Fitting an antibody Fv to a glutaredoxin

How can a binder cover exposed nonpolar side chains while also satisfying the positive charges and backbone groups beside them? That is the problem posed by this site of loops and helices on a glutaredoxin family protein from Desulfocapsaceae.

Target: MKITLYKSALCPRCHFARKSLNELLADRDDIELEVVDILTSPARTLRDGVKLIPAIKAGDKKLSGVYLNKNDIAIFLEDAARG

Starting Fv: VH: EVKLHQSGAELVNPGASVKISCKAPGYIFNDLAMEWVKQRPGHGLEWIGEIFPSNGETNYNEKFKDKATFTADTSSNTAYMQLSSLTSDDSAVYYCAKIGFGYWGQGTTVTVSS VL: DIELTQSPSSMYASLGERVTITCKASQDIDILLNWFQQKPGKSPKTLIYHADELMDGVPSRFSGSGSGQDYSLIISSLEFEDMGIYYCLQQYALPYTFGGGTKLELK

Structure prediction before any mutation:
């Protein structure tokens, strides 16, 4: 399963989201993480419908918010893996 | 190059209100918070709060929750901070900043007369 | 609120000298500390983000280090243009807070 994290390097909330993802994906060989920086890839960010970072996309499913905690990300990953 | 442009200096009477604007490039305006900062001699830098223009969410420093009000206009890529019930303690330079404080506006000096 | 204590509050240094400025947080802030330089009449300029990451266009003589509660800004060889006031900022928890500043003057 492929997951895309949309972020900016200076975004503190993106730091927490990436840290949570790294921890959740540490034992997951079945999940591939791609990171997109919204400042270096603005056209892709717009095409993908990302209007708020941090954002995580898995297929057609998206999770975004001002604050994404580890539990919210874990639930999202589980839901995306089902389907 | 990212440039934030703030409105000009204000000289105002006590008890009045002012509205400071901050314009950002459209490609970054929606995705990240606009931060607002106050600077007075002898008091350093203080974070007033932030607005997320994409959804209108705000976070205020409790110290400023009754002083400052944030709005954003995504059609003009402009954020605003209104300061109300001005006193001499509100005389300061006010900055907007974006992208985790990576980019700062030029500052807006507010002087509250006696 | 998280307090940031900068040391020293002011200092004199000679050209070419190694300068170290510290910022101590009242709790662990997980490297979410930025460093800024401000010259008289100018906006703050970001030098370092997330403890040790250099902003584009900032000279390589600037570096940052630290973790937990203890952070440092280092200027390896002071240049005349480095005079000004240096601030730290934490973005670990709301409200975001700044250090009190360190004024760096030429000896």
């Amino acid at each position: 399963m492929k997951i895309t994290l949309y972020k900016s390097a200076l975004c503190p909330r993106c730091h927490f989201a990436r840290k949570s993802l790294n921890e959740l994906l540490a034992d997951r060989d079945d999940i591939e993480l791609e990171v997109v920086d919204i400042l270096t890839s603005p056209a892709r960010t717009l095409r993908d419908g990302v209007k708020l970072i941090p954002a995580i996309k898995a297929g057609d499913k998206k999770l975004s918010g001002v604050y994404l905690n580890k539990n919210d990300i874990a639930i999202f990953l589980e839901d995306a893996a089902r389907g | 190059e990212v440039k934030l442009h703030q409105s000009g200096a204000e000289l105002v009477n006590p008890g009045a209100s002012v509205k400071i604007s901050c314009k950002a490039p459209g490609y970054i305006f929606n995705d990240l918070a606009m931060e607002w900062v106050k600077q007075r001699p002898g008091h350093g830098l203080e974070w007033i709060g932030e607005i997320f223009p994409s959804n209108g969410e705000t976070n205020y420093n409790e110290k400023f929750k009754d002083k400052a009000t944030f709005t954003a206009d995504t059609s003009s890529n402009t954020a605003y901070m209104q300061l109300s019930s001005l006193t001499s303690d509100d005389s300061a330079v006010y900055y907007c900043a974006k992208i985790g404080f990576g980019y700062w506006g030029q500052g807006t000096t507010v002087t509250v007369s006696s | 609120d998280i307090e940031l204590t900068q040391s020293p509050s002011s200092m004199y240094a000679s050209l070419g000298e190694r300068v170290t400025i510290t910022c101590k947080a009242s709790q662990d802030i997980d490297i979410l500390l930025n460093w800024f330089q401000q010259k008289p009449g100018k906006s703050p300029k970001t030098l370092i983000y997330h403890a040790d990451e250099l902003m584009d266009g900032v000279p390589s003589r600037f570096s940052g280090s630290g973790s937990g509660q203890d952070y440092s800004l280092i200027i390896s060889s002071l240049e005349f243009e480095d005079m000004g006031i240096y601030y730290c900022l934490q973005q670990y928890a709301l409200p975001y807070t700044f250090g009190g500043g360190t004024k760096l003057e030429l000896k």

Residues are numbered sequentially along each chain, not by an antibody convention, and binder residues are marked heavy or light. All structures and binding outcomes here are computational estimates, and none has been measured. Each mutant is made from and compared with the baseline, the best design so far.

1. Problem: Heavy Asp31, in CDR-H1, packs against target Ile38. What does p.Asp31Lys do? Solution: It is predicted to improve binding greatly and becomes the baseline. The lysine keeps Ile38, reaches target Thr45 and forms a backbone-to-backbone hydrogen bond with target Ile53, though heavy Ile99 loses target Leu10. A longer hydrocarbon stem probably suits these surroundings better than a short carboxylate.

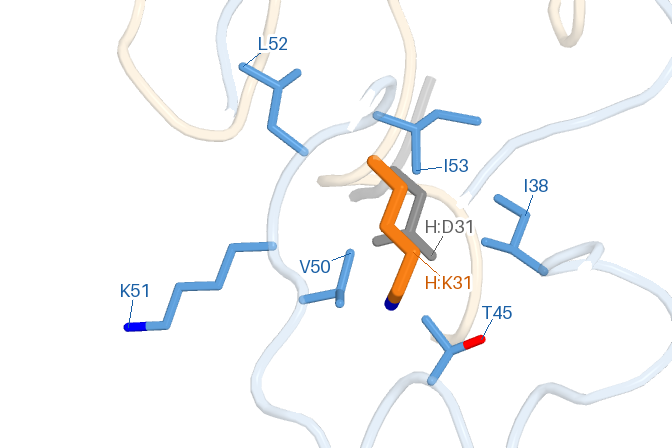
Heavy p.Asp31Lys near target Ile38, Thr45 and Ile53, with the old side chain gray, the new one orange and target residues blue. Only one of the repeated predictions is pictured each time, with dashes for its possible hydrogen bonds; some don't hold up in repeat predictions, and the text doesn't count them.

2. Problem: Light Tyr49, a framework residue, lies against target Ala9 and Leu10. How does p.Tyr49Glu fare? Solution: The calculation strongly disfavors it, and no reliable pose emerges. Replacing a broad ring with a charge plausibly leaves this nonpolar patch poorly covered.

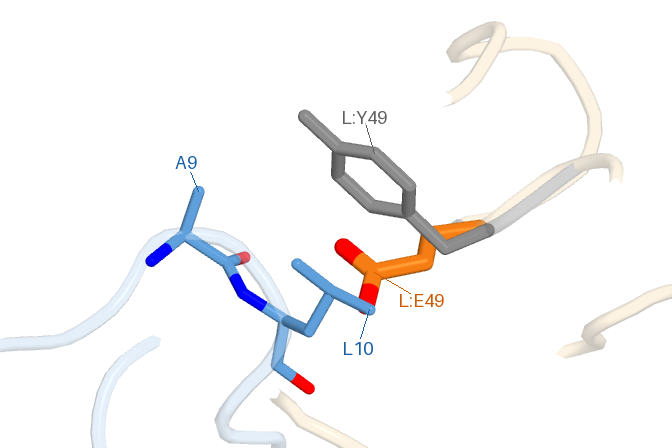
Light p.Tyr49Glu, laid onto the baseline's pose, beside target Ala9 and Leu10.

3. Problem: Heavy Ser54 grazes target Lys51 and Leu52, heavy Ile99 meets target Leu39, light Tyr49 covers Ala9 and Leu10, and light Leu94 has no stable contact. What of heavy p.Ser54Asn/p.Ile99Thr with light p.Tyr49His/p.Leu94Val? Solution: The mutant is inferior by the score. The histidine keeps its partners and hydrogen-bonds to the Ala9 backbone, but the threonine trades Leu39 for target Pro12, and the backbone bond to Ile53 disappears. No single mutation can be blamed.

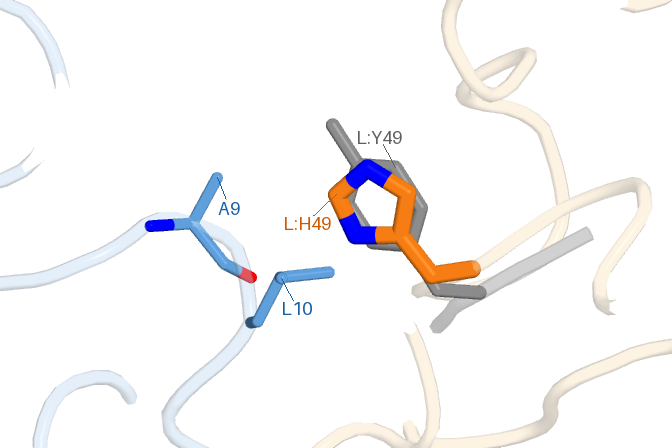
Light p.Tyr49His beside target Ala9 and Leu10.

4. Problem: Light Gln91, in CDR-L3, rests on target Pro12. What happens with p.Gln91Tyr? Solution: It comes out far behind in the prediction. The tyrosine still meets Pro12, but light Leu32 loses that residue and light His50 loses Leu10. The bulky ring may crowd its neighbors.

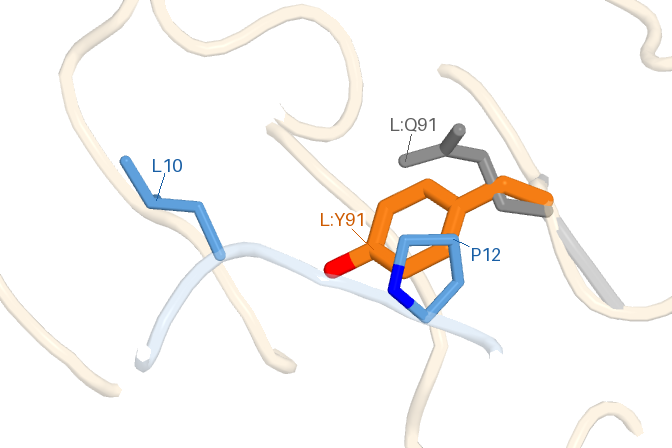
Light p.Gln91Tyr near target Leu10 and Pro12.

5. Problem: Return to light Tyr49, over target Ala9 and Leu10. What does p.Tyr49Met do? Solution: It is predicted to impair binding severely, with no dependable pose. Methionine is nonpolar, so the ring's shape and rigidity may matter as well.

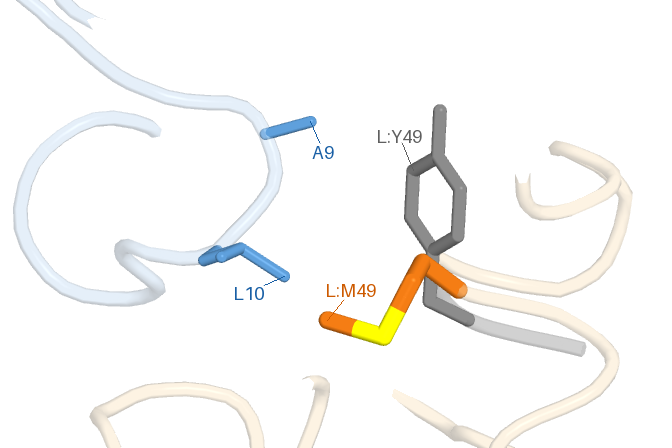
Light p.Tyr49Met beside target Ala9 and Leu10.

6. Problem: Heavy Ile28, in CDR-H1, only brushes target Leu39 in the baseline. How does p.Ile28Thr compare? Solution: The prediction is essentially level, so the baseline stays. The threonine is just as peripheral. Heavy Tyr27 gains contacts with target Ile38 and Leu46, without evident benefit.

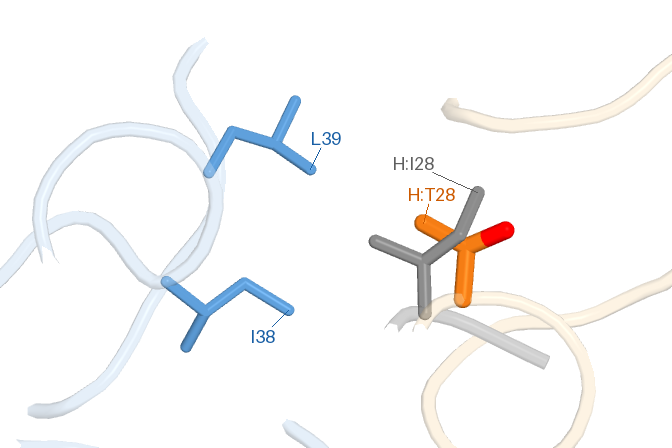
Heavy p.Ile28Thr near target Ile38 and Leu39.

7. Problem: Heavy Tyr27 skims target Leu39 and Pro42, heavy Ser54 grazes Lys51 and Leu52, heavy Ile99 meets Leu39, and light Leu32 packs against target Pro12, His15 and Phe16. What follows from heavy p.Tyr27Ile/p.Ser54Pro/p.Ile99Leu with light p.Leu32Asn? Solution: This mutant is far inferior by the score and cannot be placed with confidence. A polar amide against that helical face is one suspect, but its effect is not isolated.

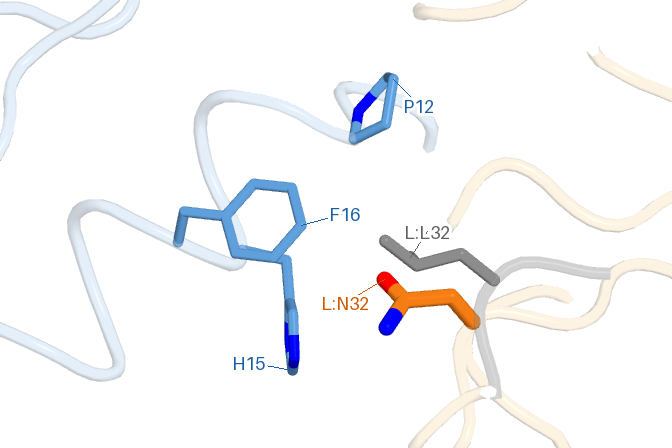
Light p.Leu32Asn beside target Pro12, His15 and Phe16.

8. Problem: Heavy Ser54 lies at the edge of target Lys51 and Leu52, heavy Gly102 brushes Leu10, light Ile31 meets His15, and light Met55 meets Leu10. What about heavy p.Ser54Asp/p.Gly102Met with light p.Ile31Thr/p.Met55Val? Solution: The combination is heavily disfavored by the calculation, and its pose is uncertain. Shrinking or polarizing the light-chain contacts could be responsible, as could either heavy mutation.

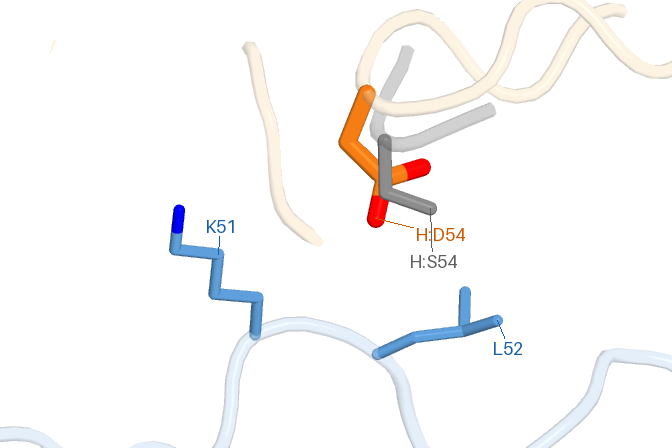
Heavy p.Ser54Asp near target Lys51 and Leu52.

9. Problem: Heavy Glu50, in CDR-H2, forms a salt bridge with target Arg13 in the starting design but has no persistent contact in the baseline. What does p.Glu50Tyr do? Solution: It falls far behind in the prediction, without a trustworthy pose. The baseline's contacts do not explain this, though a negative charge near Arg13 may still matter.

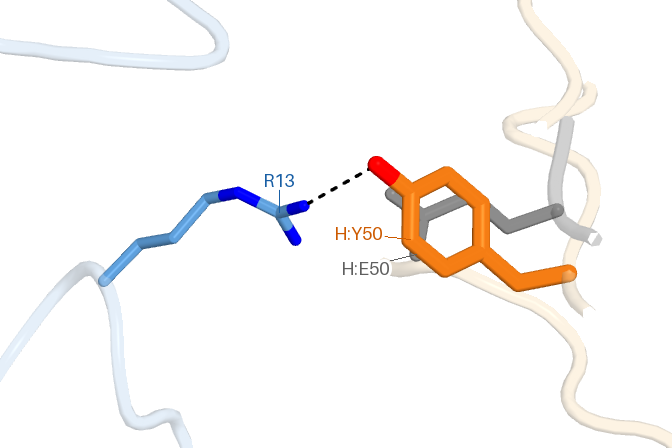
Heavy p.Glu50Tyr near target Arg13.

10. Problem: Heavy Ile28 still only skims target Leu39. What of p.Ile28Val? Solution: Predicted binding is about unchanged, and the baseline stands. Valine also skims Leu39, while heavy Glu57 picks up target Val66. Position 28 seems to contribute little.

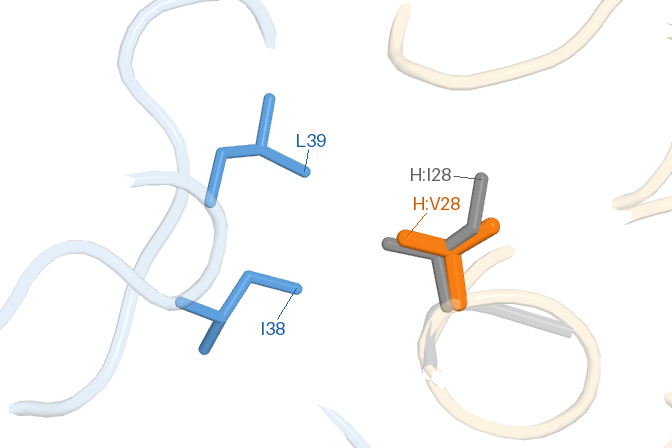
Heavy p.Ile28Val near target Ile38 and Leu39.

11. Problem: Heavy Ile99, in CDR-H3, packs against target Leu39. How does p.Ile99Ser fare? Solution: The calculation disfavors it. Serine merely brushes target Leu10, Cys11 and Pro12, and the backbone bond to Ile53 is lost. A small polar residue probably leaves Leu39 without adequate cover.

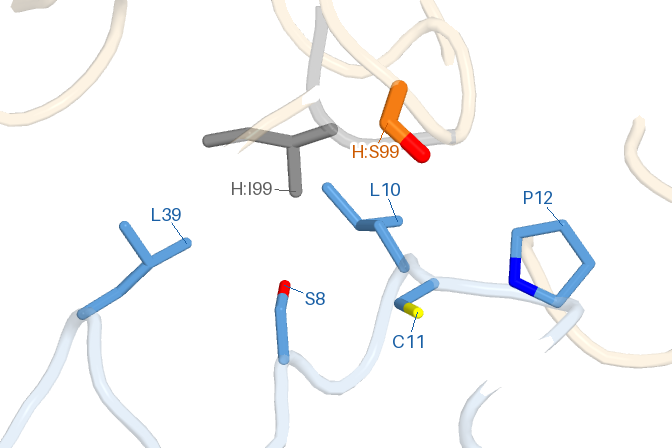
Heavy p.Ile99Ser among target Ser8, Leu10, Cys11, Pro12 and Leu39.

12. Problem: Light Tyr49 covers target Ala9 and Leu10. What happens with p.Tyr49Ile? Solution: It is predicted to impair binding. Isoleucine reaches both residues, yet light His50 loses Leu10 and light Leu32 loses Pro12. The tyrosine may also help seat its neighbors.

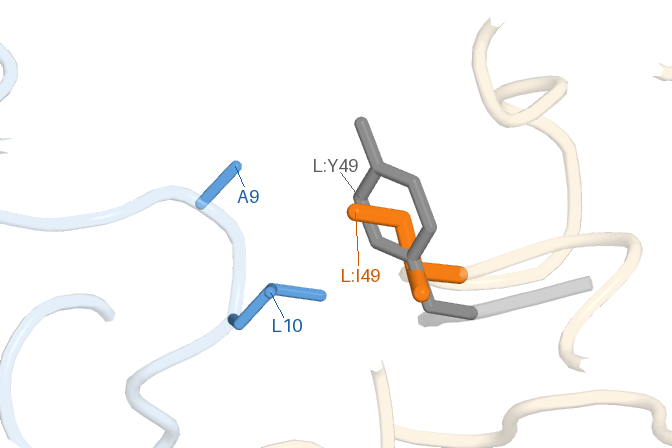
Light p.Tyr49Ile beside target Ala9 and Leu10.

13. Problem: At that same contact with target Ala9 and Leu10, what does light p.Tyr49Val do? Solution: It is inferior by the score. Valine retains only Leu10, which light His50 again loses. None of the replacements appears to reproduce the broad face of tyrosine.

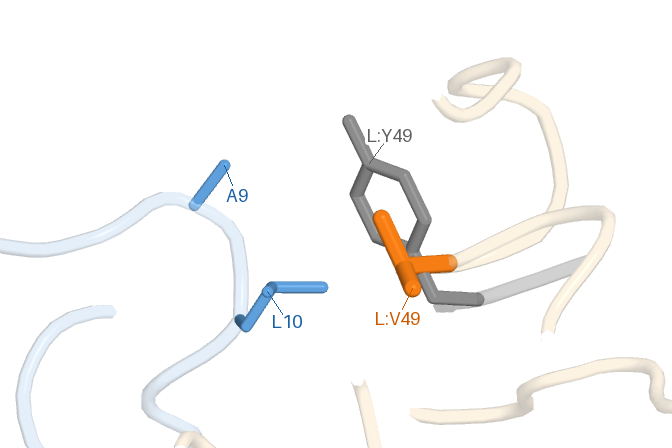
Light p.Tyr49Val beside target Ala9 and Leu10.

14. Problem: Heavy Ala33, in CDR-H1, makes no lasting target contact. What does p.Ala33Pro do? Solution: It comes out ahead in the prediction and is carried forward. The proline only grazes target Arg13, too little to explain the gain. It may instead steady the loop by restricting the backbone.

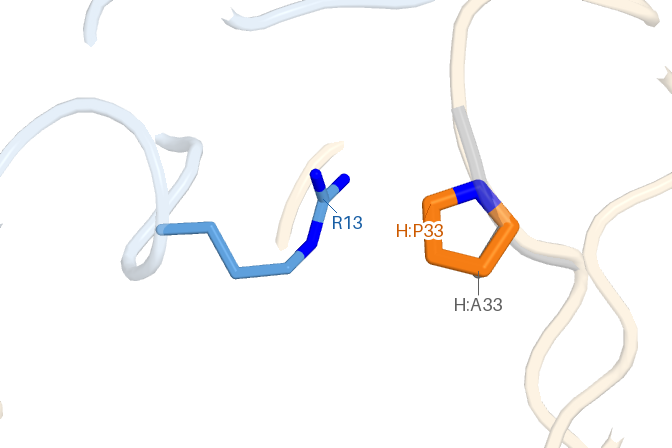
Heavy p.Ala33Pro near target Arg13.

15. Problem: Heavy Gly100, in CDR-H3, lightly touches target Leu10 and Pro12. How does p.Gly100Asp compare? Solution: The calculation favors it, making it the new baseline. Aspartate packs against target Leu10, Cys11 and Pro12, and light His50 gains a hydrogen bond to the Leu10 backbone, though heavy Leu32 loses Cys11. The side chain likely fills empty space, and nearby Arg13 may accommodate its charge.

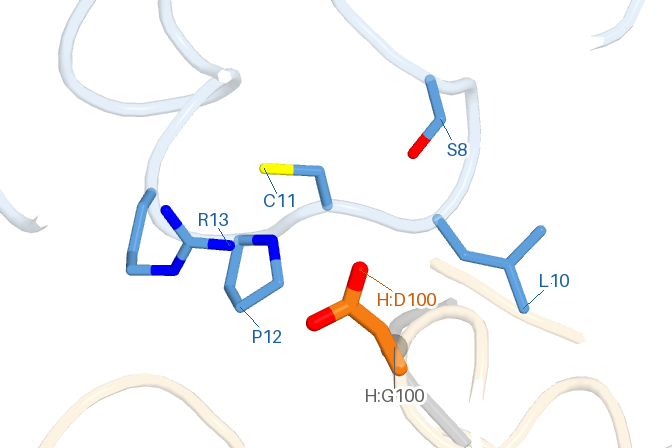
Heavy p.Gly100Asp among target Ser8, Leu10, Cys11, Pro12 and Arg13.

16. Problem: Heavy Lys31 now meets target Ile38, Thr45 and Lys51 and bonds to the Ile53 backbone. Heavy Leu32 meets Ile53, heavy Ile99 meets Leu39, and heavy Phe101 has no stable contact. What of heavy p.Lys31Leu/p.Leu32Thr/p.Ile99Leu/p.Phe101Leu? Solution: The set is predicted to improve binding and is kept. Heavy Leu31 packs against target Ile38, Val50 and Lys51 with the backbone bond intact, while heavy Thr32 keeps Ile53. Heavy Leu101 takes over Leu39 from position 99. Heavy Asp100 exchanges its Leu10 and Pro12 contacts for an Arg13 salt bridge and a backbone hydrogen bond to target Ser8. Better nonpolar fit and charge pairing may both help, but the credit cannot be divided.

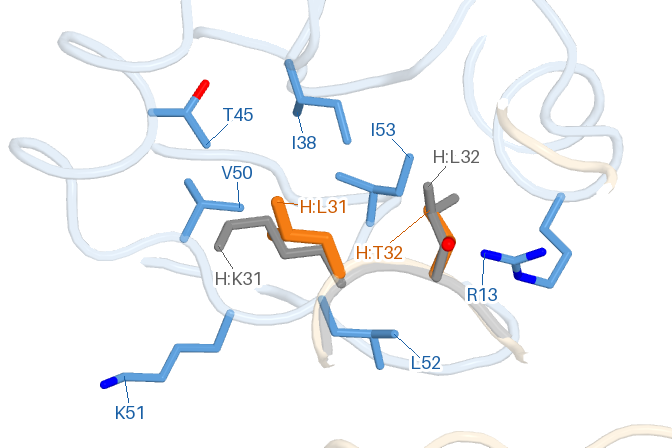
Heavy p.Lys31Leu/p.Leu32Thr near target Arg13, Ile38, Val50, Lys51 and Ile53.

This last mutant is the best overall, far superior to the start by the score and with a confidently modelled interface. It carries heavy p.Asp31Leu/p.Leu32Thr/p.Ala33Pro/p.Ile99Leu/p.Gly100Asp/p.Phe101Leu and the original light chain.

Final Fv: VH: EVKLHQSGAELVNPGASVKISCKAPGYIFNLTPMEWVKQRPGHGLEWIGEIFPSNGETNYNEKFKDKATFTADTSSNTAYMQLSSLTSDDSAVYYCAKLDLGYWGQGTTVTVSS VL: DIELTQSPSSMYASLGERVTITCKASQDIDILLNWFQQKPGKSPKTLIYHADELMDGVPSRFSGSGSGQDYSLIISSLEFEDMGIYYCLQQYALPYTFGGGTKLELK

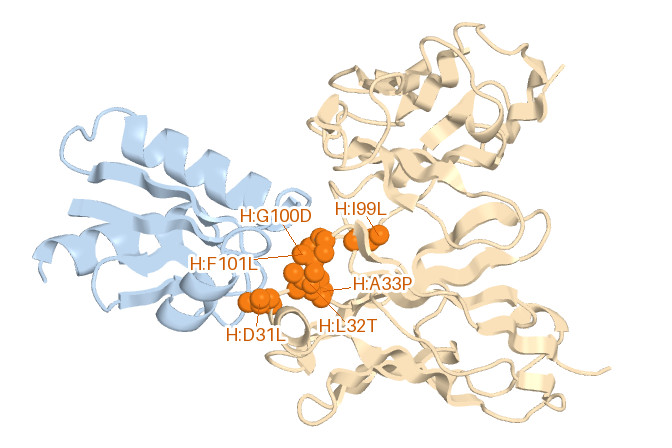
The final complex, with the target pale blue, the binder pale orange and side chains that differ from the start as orange spheres.

What, then, does this target want? The predictions favor a long or nonpolar side chain at heavy 31 against target Ile38, with its backbone paired to Ile53. They favor proline at heavy 33, aspartate at heavy 100 beside Cys11 and Arg13, and an aliphatic CDR-H3 residue, at 99 or 101, over Leu39. Heavy Tyr27 also covers target Ile38, Pro42, Thr45 and Leu46 in the final model, while heavy 28 tolerates smaller residues.

On the light chain, the predictions favor keeping Tyr49 over target Ala9 and Leu10, and Gln91 against Pro12. Light Ile31, Leu32 and Tyr92 cover the target helix bearing His15 and Phe16, and light Asp30 pairs with Lys19, though none of these is tested alone. The calculations argue against removing the ring at light 49, placing serine at heavy 99, or introducing tyrosine at light 91 or heavy 50.